Minibinder design against a SUI1 domain-containing protein

The target is a SUI1 domain-containing protein from a Halobacteriovoraceae bacterium, and the sequence used may be just one domain of it. Its site combines helix, strand and loop, and is rich in lysine and arginine.

Target sequence: MPKINKKEEPNIIWSDEEGFDPKKNKQKKKKPNQQIIPAEITLEIKREKKGRGGKEVCVISAFPSGHDYFKDLTKKLKRLCGTGGTFKGDCIEIQGDQREKMQEFLKNLGFGVKFTGG

The starting design is a helical minibinder of 93 residues: QSAYDRAYEEYGEEGFESFARAFYPYMYDAEEAYDDGDEEAFNAALDAMLDLGISQRELEALGEENVDPEEYEDYKRLLRRRFRRYGRRRRNQ

Modelled complex:
């Protein structure tokens, strides 16, 4: 039986492979030149607690969406703080209570920074 | 029982945070490699974490807190793929 030569059939090759596709990340072109001018933006940072252990997350918001600048900023903030975090498009989440460290960094970039919420 | 729950139970909140902190630099490397389309670098970052003894379930849990939700299924798929090949290397190397 089994004449399905697994070595020959493309989809036998464990087609978990649909997707390490570099082109999917490629925005061949630059996006419109929108400039982020930090002095015009006041970022809001709030602290949230999650889970039973009171795990803290800082949420940064109040920036214009649709700019790669803030995805790149997320990467810098994670490395600065030495912790985890995600870019959610309209907000940035950074694990831990990192408010003062981030405020210093963001103000040095020229942003206004306001702590809100809780 | 998720790996996250098991780690929390065994190490407490502070112990789990210490555990996770050892892996953040590799997660940053994996993220940059993914964005750059560099599969070799992405897999090397995963292998480094696996070499340090993290289980597949723990790595999935770590990703749940650090990977964009929209990318999380792709992350798990790529991790599962690498884990199968990593197990072969570990036993044969």
């Amino acid at each position: 039986m089994p004449k399905i030569n697994k070595k020959e059939e493309p989809n036998i090759i464990w087609s978990d492979e649909e997707g390490f596709d570099p082109k999917k990340n490629k925005q061949k072109k630059k996006k419109p030149n929108q400039q982020i001018i930090p002095a015009e933006i006041t970022l809001e940072i709030k602290r949230e607690k999650k889970g039973r252990g009171g795990k803290e997350v800082c949420v940064i918001s109040a920036f214009p969406s649709g700019h790669d600048y803030f995805k790149d900023l997320t990467k810098k903030l994670k490395r600065l703080c030495g912790t985890g975090g995600t870019f959610k498009g309209d907000c940035i989440e950074i694990q831990g209570d990192q408010r003062e460290k981030m405020q210093e960094f963001l103000k040095n970039l020229g942003f206004g920074v306001k702590f809100t919420g809780g | 029982q998720s790996a996250y729950d098991r780690a929390y139970e065994e190490y407490g909140e502070e112990g789990f945070e210490s555990f996770a902190r050892a892996f953040y630099p590799y997660m940053y490397d994996a993220e940059e490699a993914y964005d750059d389309g560099d599969e070799e670098a992405f897999n090397a970052a995963l292998d480094a974490m696996l070499d340090l003894g993290i289980s597949q379930r723990e790595l999935e849990a770590l990703g749940e807190e650090n990977v964009d939700p929209e990318e999380y299924e792709d992350y798990k798929r790529l991790l599962r793929r690498r884990f199968r090949r990593y197990g072969r290397r570990r036993r044969n190397q």

Every structure and binding outcome here comes from computational prediction, not measurement. Each trial mutates the binder and compares it with the incumbent, the best design so far, beginning with the starting design.

Trial 1. Once tyrosine 28 to aspartate is introduced, the predicted interaction weakens sharply. In the incumbent, Tyr28 of helix 2 lies against target Lys78, Arg79 and Thr83 and hydrogen bonds to the backbone of Lys78 and Thr83. The variant cannot be placed reliably. An acid might seem suited to such basic neighbours, but aspartate probably lacks both the ring's packing surface and the hydroxyl's reach.

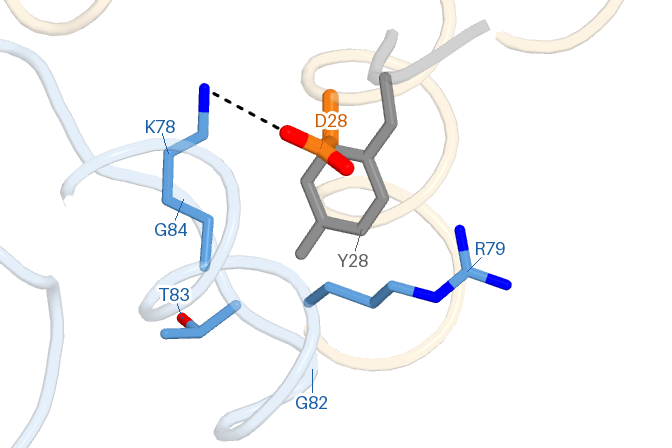
Tyrosine 28 to aspartate near target Lys78, Arg79 and Thr83, with the old side chain gray, the new one orange and target residues blue. Here and below, any dashes link polar atoms that lie close in one sampled model; the description keeps to bonds found in a majority of the models.

Trial 2. The glutamate 32 to aspartate variant looks like a better binder than the incumbent in the prediction. Glu32, in helix 2, forms a salt bridge with target Arg79, whereas Asp32 bridges to both Lys75 and Arg79. The binder's Glu31 also gains a bridge to Arg79. The shorter side chain apparently holds the same charge in a better place. This variant becomes the incumbent.

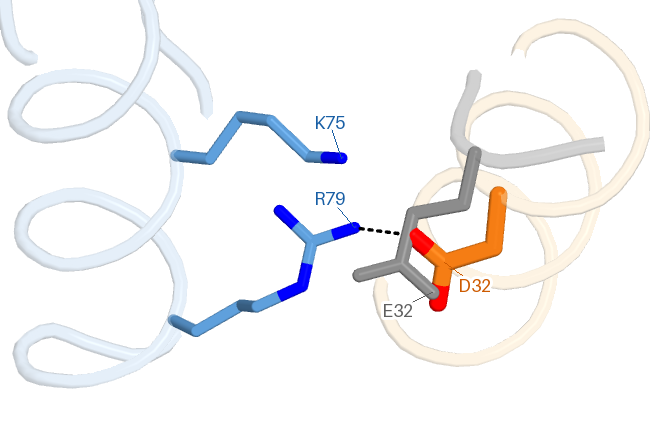
Glutamate 32 to aspartate, beside target Lys75 and Arg79.

Trial 3. Grafting serine 2 to asparagine, glutamate 9 to glutamine, glutamate 31 to arginine and tyrosine 34 to phenylalanine onto the incumbent greatly loosens its predicted grip. No dependable pose emerges. Glu31 normally rests against target Lys75 and pairs with Lys78 and Arg79, so arginine puts a positive charge among positive charges. That is the likeliest cause, though it is not isolated. Of the other replaced residues, Tyr34 contacts target Pro22, Ser2 grazes Lys55, and Glu9 has no steady partner.

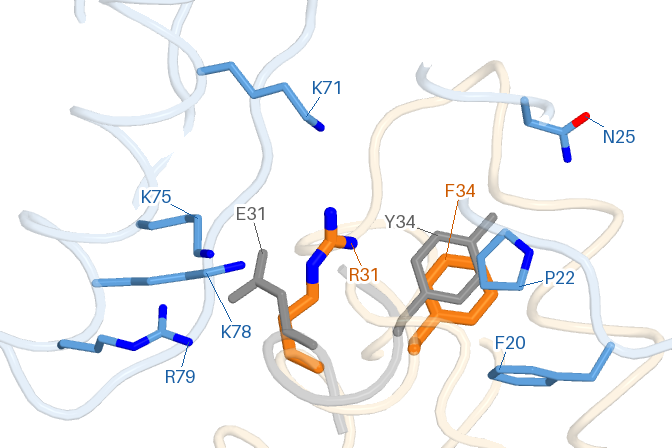
Glutamate 31 to arginine and tyrosine 34 to phenylalanine, overlaid on the earlier pose near target Pro22, Lys75, Lys78 and Arg79.

Trial 4. In the variant with alanine 22 to glutamate, asparagine 66 to threonine and tyrosine 75 to phenylalanine, the predicted hold is stronger. Thr66, in helix 4, keeps the backbone hydrogen bond that Asn66 makes to target Lys78 and adds another, plausibly through its hydroxyl. The binder's Tyr4 also gains a hydrogen bond to target Lys55. Binder positions 22 and 75 make no steady contact before or after. Credit belongs to the group, which is carried into the new incumbent.

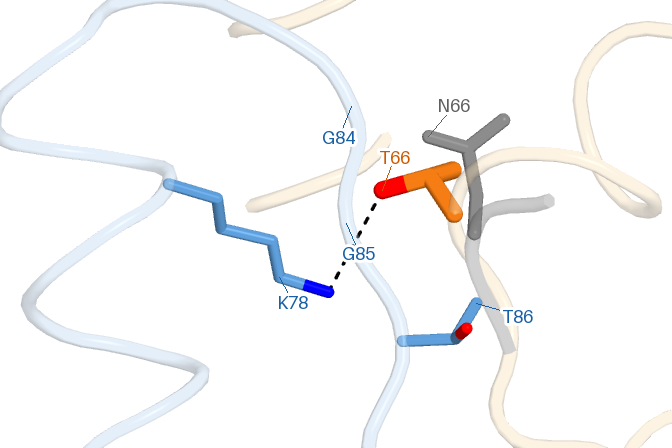
Asparagine 66 to threonine, with target Lys78, Gly84, Gly85 and Thr86.

Trial 5. With glycine 15 to alanine, glutamate 17 to aspartate, alanine 30 to methionine and phenylalanine 42 to tyrosine, predicted binding comes out stronger. None of the old residues contacts the target steadily in the incumbent. Now Asp17 forms a salt bridge with target Lys55, Tyr42 in helix 3 settles against target Phe20, and the binder's Tyr8 leans on Lys55. Ala15 and Met30 find no steady partner, although alanine generally favors a helix more than glycine does. Their separate contributions are unknown, and all four enter the incumbent.

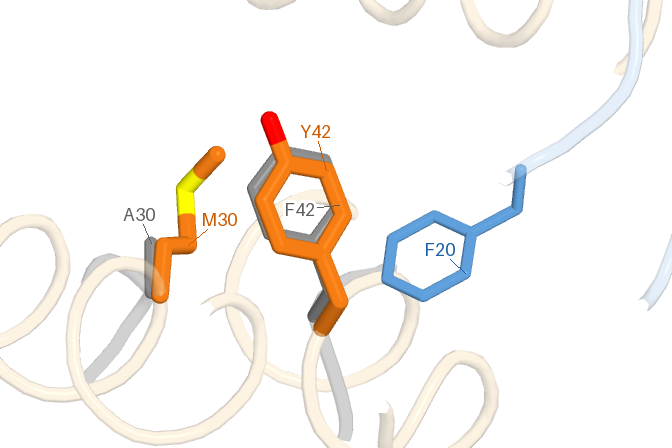
Phenylalanine 42 to tyrosine and alanine 30 to methionine, with target Phe20.

Trial 6. Once arginine 85 to methionine is introduced, the predicted interaction persists essentially unaltered. Arg85, in helix 5, only brushes target Ser15 and Asp16, and Met85 makes no steady contact. So marginal a contact apparently contributes little, even between opposite charges. The incumbent keeps Arg85.

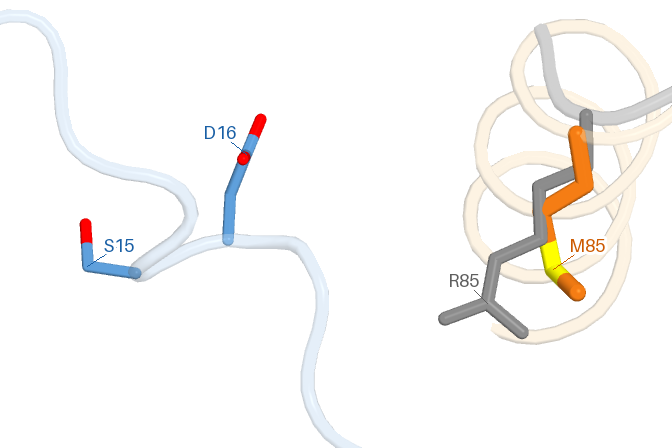
Arginine 85 to methionine, near target Ser15 and Asp16.

Trial 7. The variant with glutamine 56 to aspartate, threonine 66 to asparagine and valine 67 to aspartate looks like a far worse binder in the prediction. Its position on the target is uncertain. Thr66 hydrogen bonds to target Lys78 in the incumbent, but earlier designs dock with Asn66, so that reversal seems an incomplete explanation. Val67, in a loop, only skims target Thr86, and Gln56 has no steady contact. The new acids may disturb the binder itself, but the contacts do not settle this.

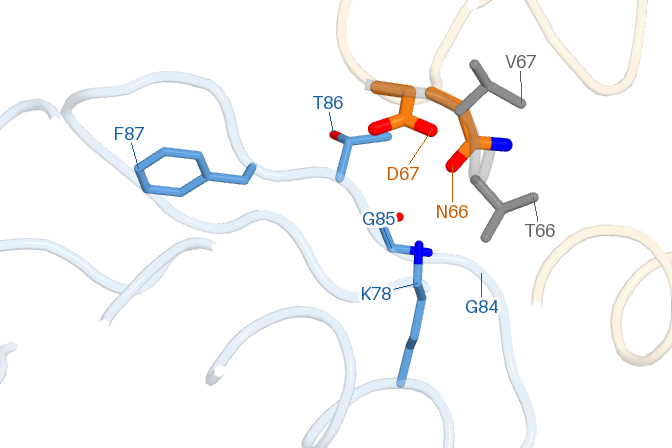
Threonine 66 to asparagine and valine 67 to aspartate, overlaid on the earlier pose near target Lys78, Thr86 and Phe87.

Trial 8. Grafting glutamate 31 to methionine, glycine 37 to asparagine and glutamate 64 to methionine onto the incumbent severely loosens its predicted grip. No trustworthy complex results. Methionine might preserve Glu31's packing against target Lys75, but it cannot form salt bridges with Lys78 and Arg79. Gly37 lies at the fringe of target Phe20 and Pro22, and Glu64 at the fringe of Thr86. The lost charge at 31 is thus the leading suspect.

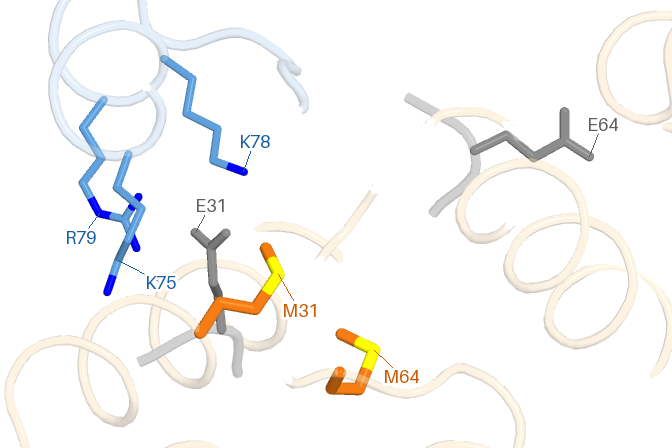
Glutamate 31 and glutamate 64 to methionine, overlaid on the earlier pose with target Lys75, Lys78 and Arg79.

Trial 9. In the arginine 77 to threonine variant, the predicted hold is much weaker. Arg77 reaches from helix 5 to hydrogen bond with the backbone of target Gly19, next to Phe20, and the variant has no reliable placement. Threonine is probably too short to make that bond, and its branched side chain is also less suited to a helix.

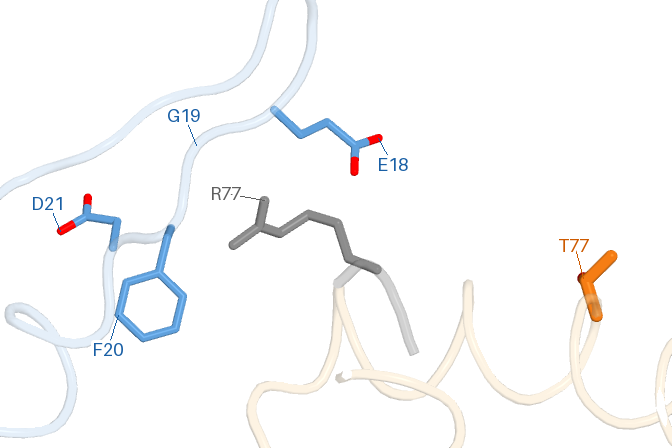
Arginine 77 to threonine, overlaid on the earlier pose near target Glu18, Gly19 and Phe20.

Trial 10. With glutamate 31 to tryptophan, glutamate 70 to threonine and leucine 78 to tryptophan, predicted binding comes out far weaker. The docking is unresolved. The mutations remove the acid that pairs with target Lys78 and Arg79, remove Glu70's charge opposite target Lys29, and put a bulky ring where Leu78 fits against target Phe20. Any of these could be responsible.

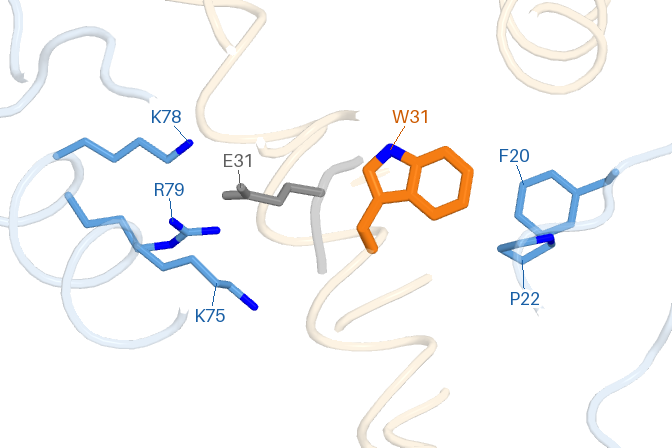
Glutamate 31 to tryptophan, overlaid on the earlier pose near target Lys75, Lys78 and Arg79.

Trial 11. Once tyrosine 34 to glutamine, glutamate 65 to glutamine and arginine 81 to alanine are introduced, the predicted interaction weakens greatly. The binder shifts. Tyr34 covers target Phe20 and Pro22 and hydrogen bonds to Asn25, whereas Gln34 meets target Trp14 instead. The binder's Tyr42 also moves to Trp14, Glu39 leaves Phe20, and Tyr8 leaves Lys55. Gln65 retains Glu65's backbone bond to target Gly85 and its contacts with Gln95, while Ala81 gives up only a glancing touch on Phe20. This points toward the missing ring at 34, without isolating it.

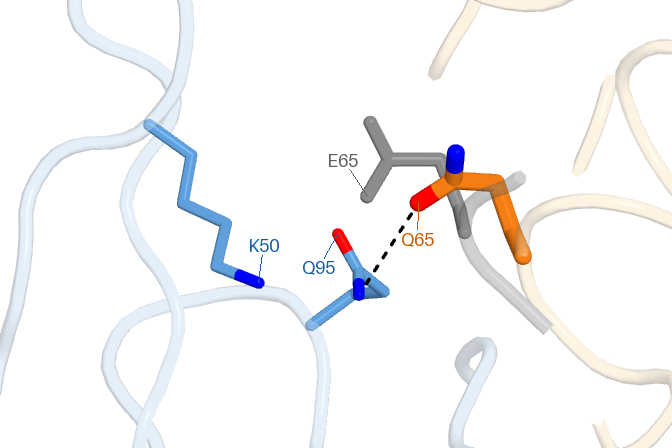
Glutamate 65 to glutamine, with target Lys50 and Gln95.

Trial 12. The glutamate 70 to asparagine variant looks like a much poorer binder in the prediction. Glu70, in helix 5, forms a salt bridge with target Lys29, and with Asn70 no convincing pose is found. Asparagine is both neutral and shorter, so charge, reach or both probably matter. This mutation alone could suggest why the threonine at 70 in trial 10 is also part of a poor variant.

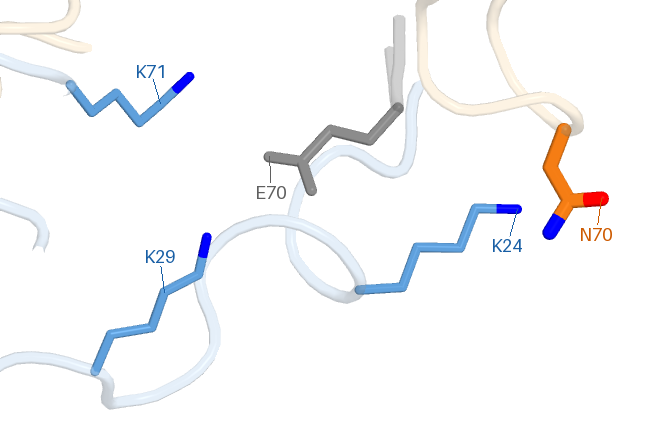
Glutamate 70 to asparagine, overlaid on the earlier pose near target Lys24, Lys29 and Lys71.

Trial 13. Grafting aspartate 36 to proline, glutamate 39 to methionine and glutamate 71 to asparagine onto the incumbent markedly loosens its predicted grip. Met39 loses Glu39's packing against target Phe20, and Asn71 loses the salt bridge to target Lys71, which the binder's Glu70 picks up. Position 36 has no steady contact either way, but proline may distort the end of helix 2. The losses spread, as binder Asp17, Tyr42 and Asp68 give up contacts with target Lys55, Phe20 and Phe87, respectively.

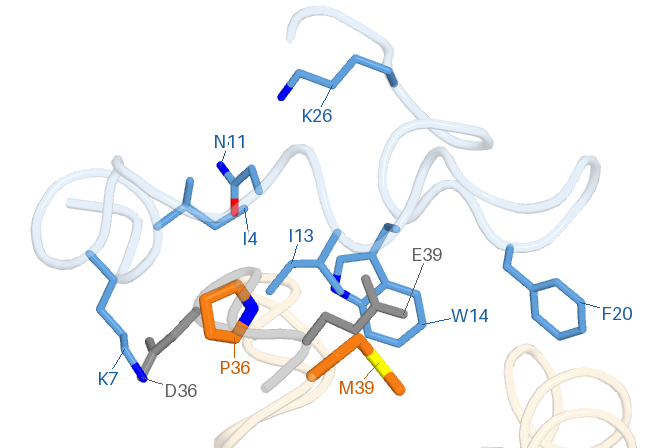
Glutamate 39 to methionine and aspartate 36 to proline, with target Trp14, Phe20 and Lys26.

Trial 14. In the variant with glutamate 31 to isoleucine, aspartate 32 to phenylalanine, aspartate 36 to serine and aspartate 68 to asparagine, the predicted hold is far weaker. The model cannot seat it with confidence. Glu31 and Asp32 together serve target Lys75, Lys78 and Arg79, while Asp68 pairs with target Lys71, lies against Phe87 and hydrogen bonds to its backbone. Asp36 has no steady partner. Stripping so much negative charge opposite a basic surface plausibly explains the result.

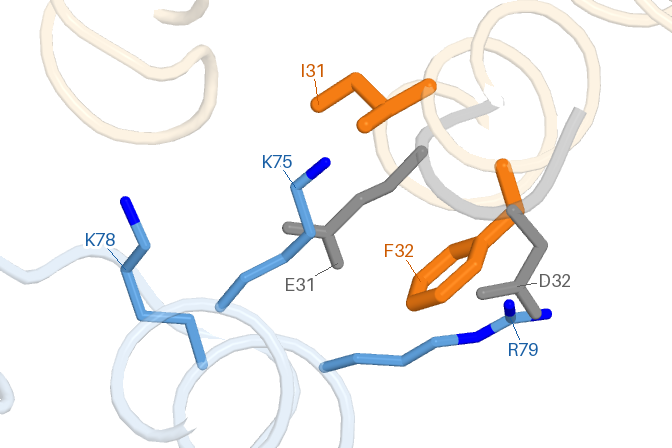
Aspartate 32 to phenylalanine and glutamate 31 to isoleucine, with target Lys75, Lys78 and Arg79.

Trial 15. With aspartate 35 to histidine, predicted binding comes out much weaker. Asp35, a turn along helix 2 from Asp32, forms a salt bridge with target Lys75, and the variant has no credible pose. Histidine is larger and mostly neutral, so it probably cannot replace that pairing.

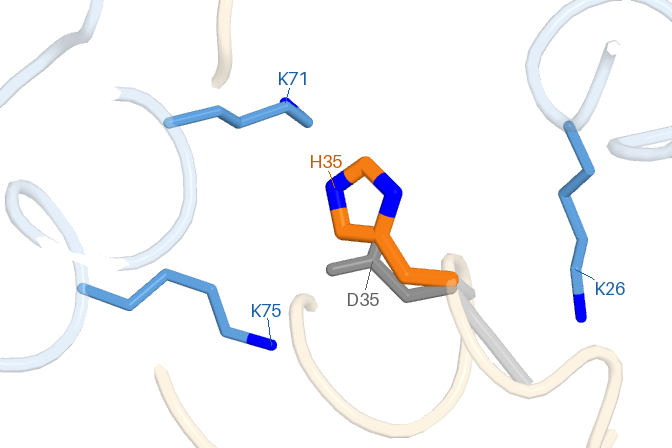
Aspartate 35 to histidine, overlaid on the earlier pose near target Lys26, Lys71 and Lys75.

Trial 16. Once glutamate 13 to serine, aspartate 35 to serine and tyrosine 42 to aspartate are introduced, the predicted interaction weakens substantially. Ser35 still reaches target Lys75, but with a hydrogen bond in place of a salt bridge. Asp42 loses the tyrosine's contact with target Phe20, and Ser13 loses a faint one with Gly53. The binder shifts, separating its Asp32 from Lys75 and its Tyr34 from Phe20 and Pro22. Both charge pairing and ring packing suffer, so the blame cannot be divided.

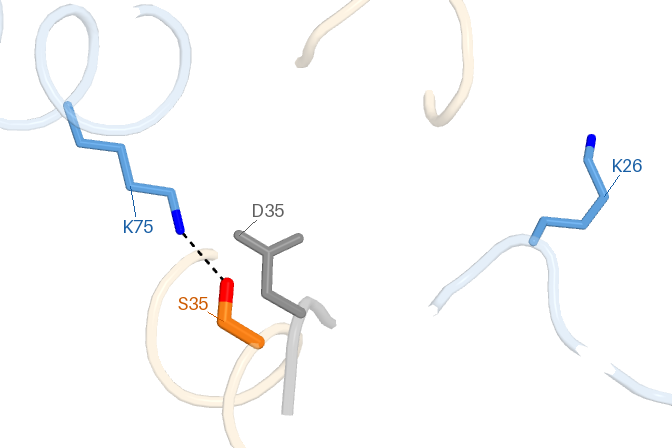
Aspartate 35 to serine, with target Lys26 and Lys75.

Trial 17. The variant with tyrosine 8 to leucine, glutamate 13 to glutamine and aspartate 32 to proline looks like a far worse binder in the prediction. It yields no dependable complex. Proline removes the acid that pairs with target Lys75 and Arg79 and is likely to kink helix 2. Tyr8's packing against target Lys55 may also matter, whereas Glu13 only grazes Gly53.

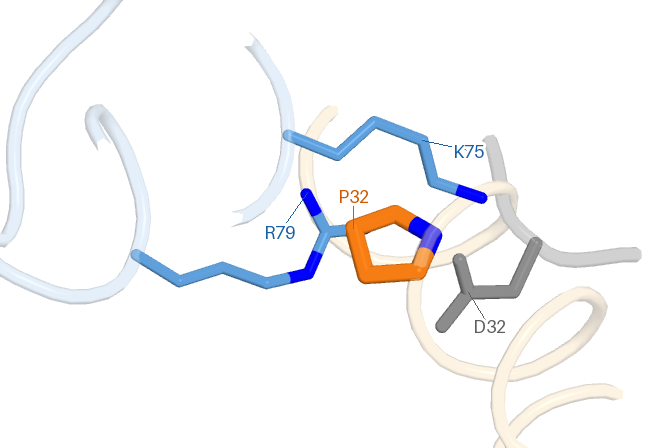
Aspartate 32 to proline, overlaid on the earlier pose near target Lys75 and Arg79.

The best design overall is the incumbent from trial 5, which carries the mutations of trials 2, 4 and 5. It has a confidently modelled interface and is predicted to bind far better than the starting design.

Final sequence: QSAYDRAYEEYGEEAFDSFAREFYPYMYDMEDAYDDGDEEAYNAALDAMLDLGISQRELEALGEETVDPEEYEDFKRLLRRRFRRYGRRRRNQ

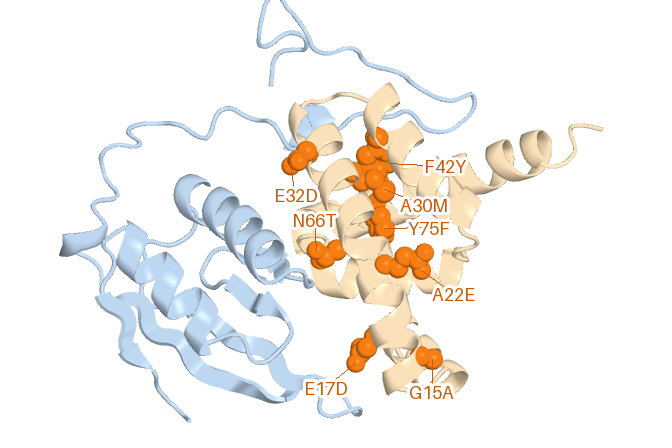
The whole final complex, with the target pale blue, the binder pale orange and side chains that differ from the start as orange spheres.

Above all, the predictions favor acids facing the target's basic helix. Binder Glu31, Asp32 and Asp35 engage target Lys75, Lys78 and Arg79, with aspartate preferred to glutamate at 32, and Tyr28 adds packing and bonds to the target backbone. Binder Glu70 pairs with target Lys29, Asp68 and Glu71 with Lys71, and Asp17 with Lys55.

Around target Phe20, the favored arrangement is the packing of binder Tyr34, Glu39, Tyr42 and Leu78, with Arg77 reaching the backbone of Gly19. Binder Thr66 bonds to target Lys78, and position 65 bonds through its backbone to Gly85. Single mutations support the choices at 28, 32, 35, 70 and 77 and suggest freedom at 85, while the other positions rest on grouped mutations and modelled contacts. The predictions argue against neutralizing or reversing the interface acids, trading contact tyrosines for small polar residues, shortening Arg77, or putting proline into helix 2.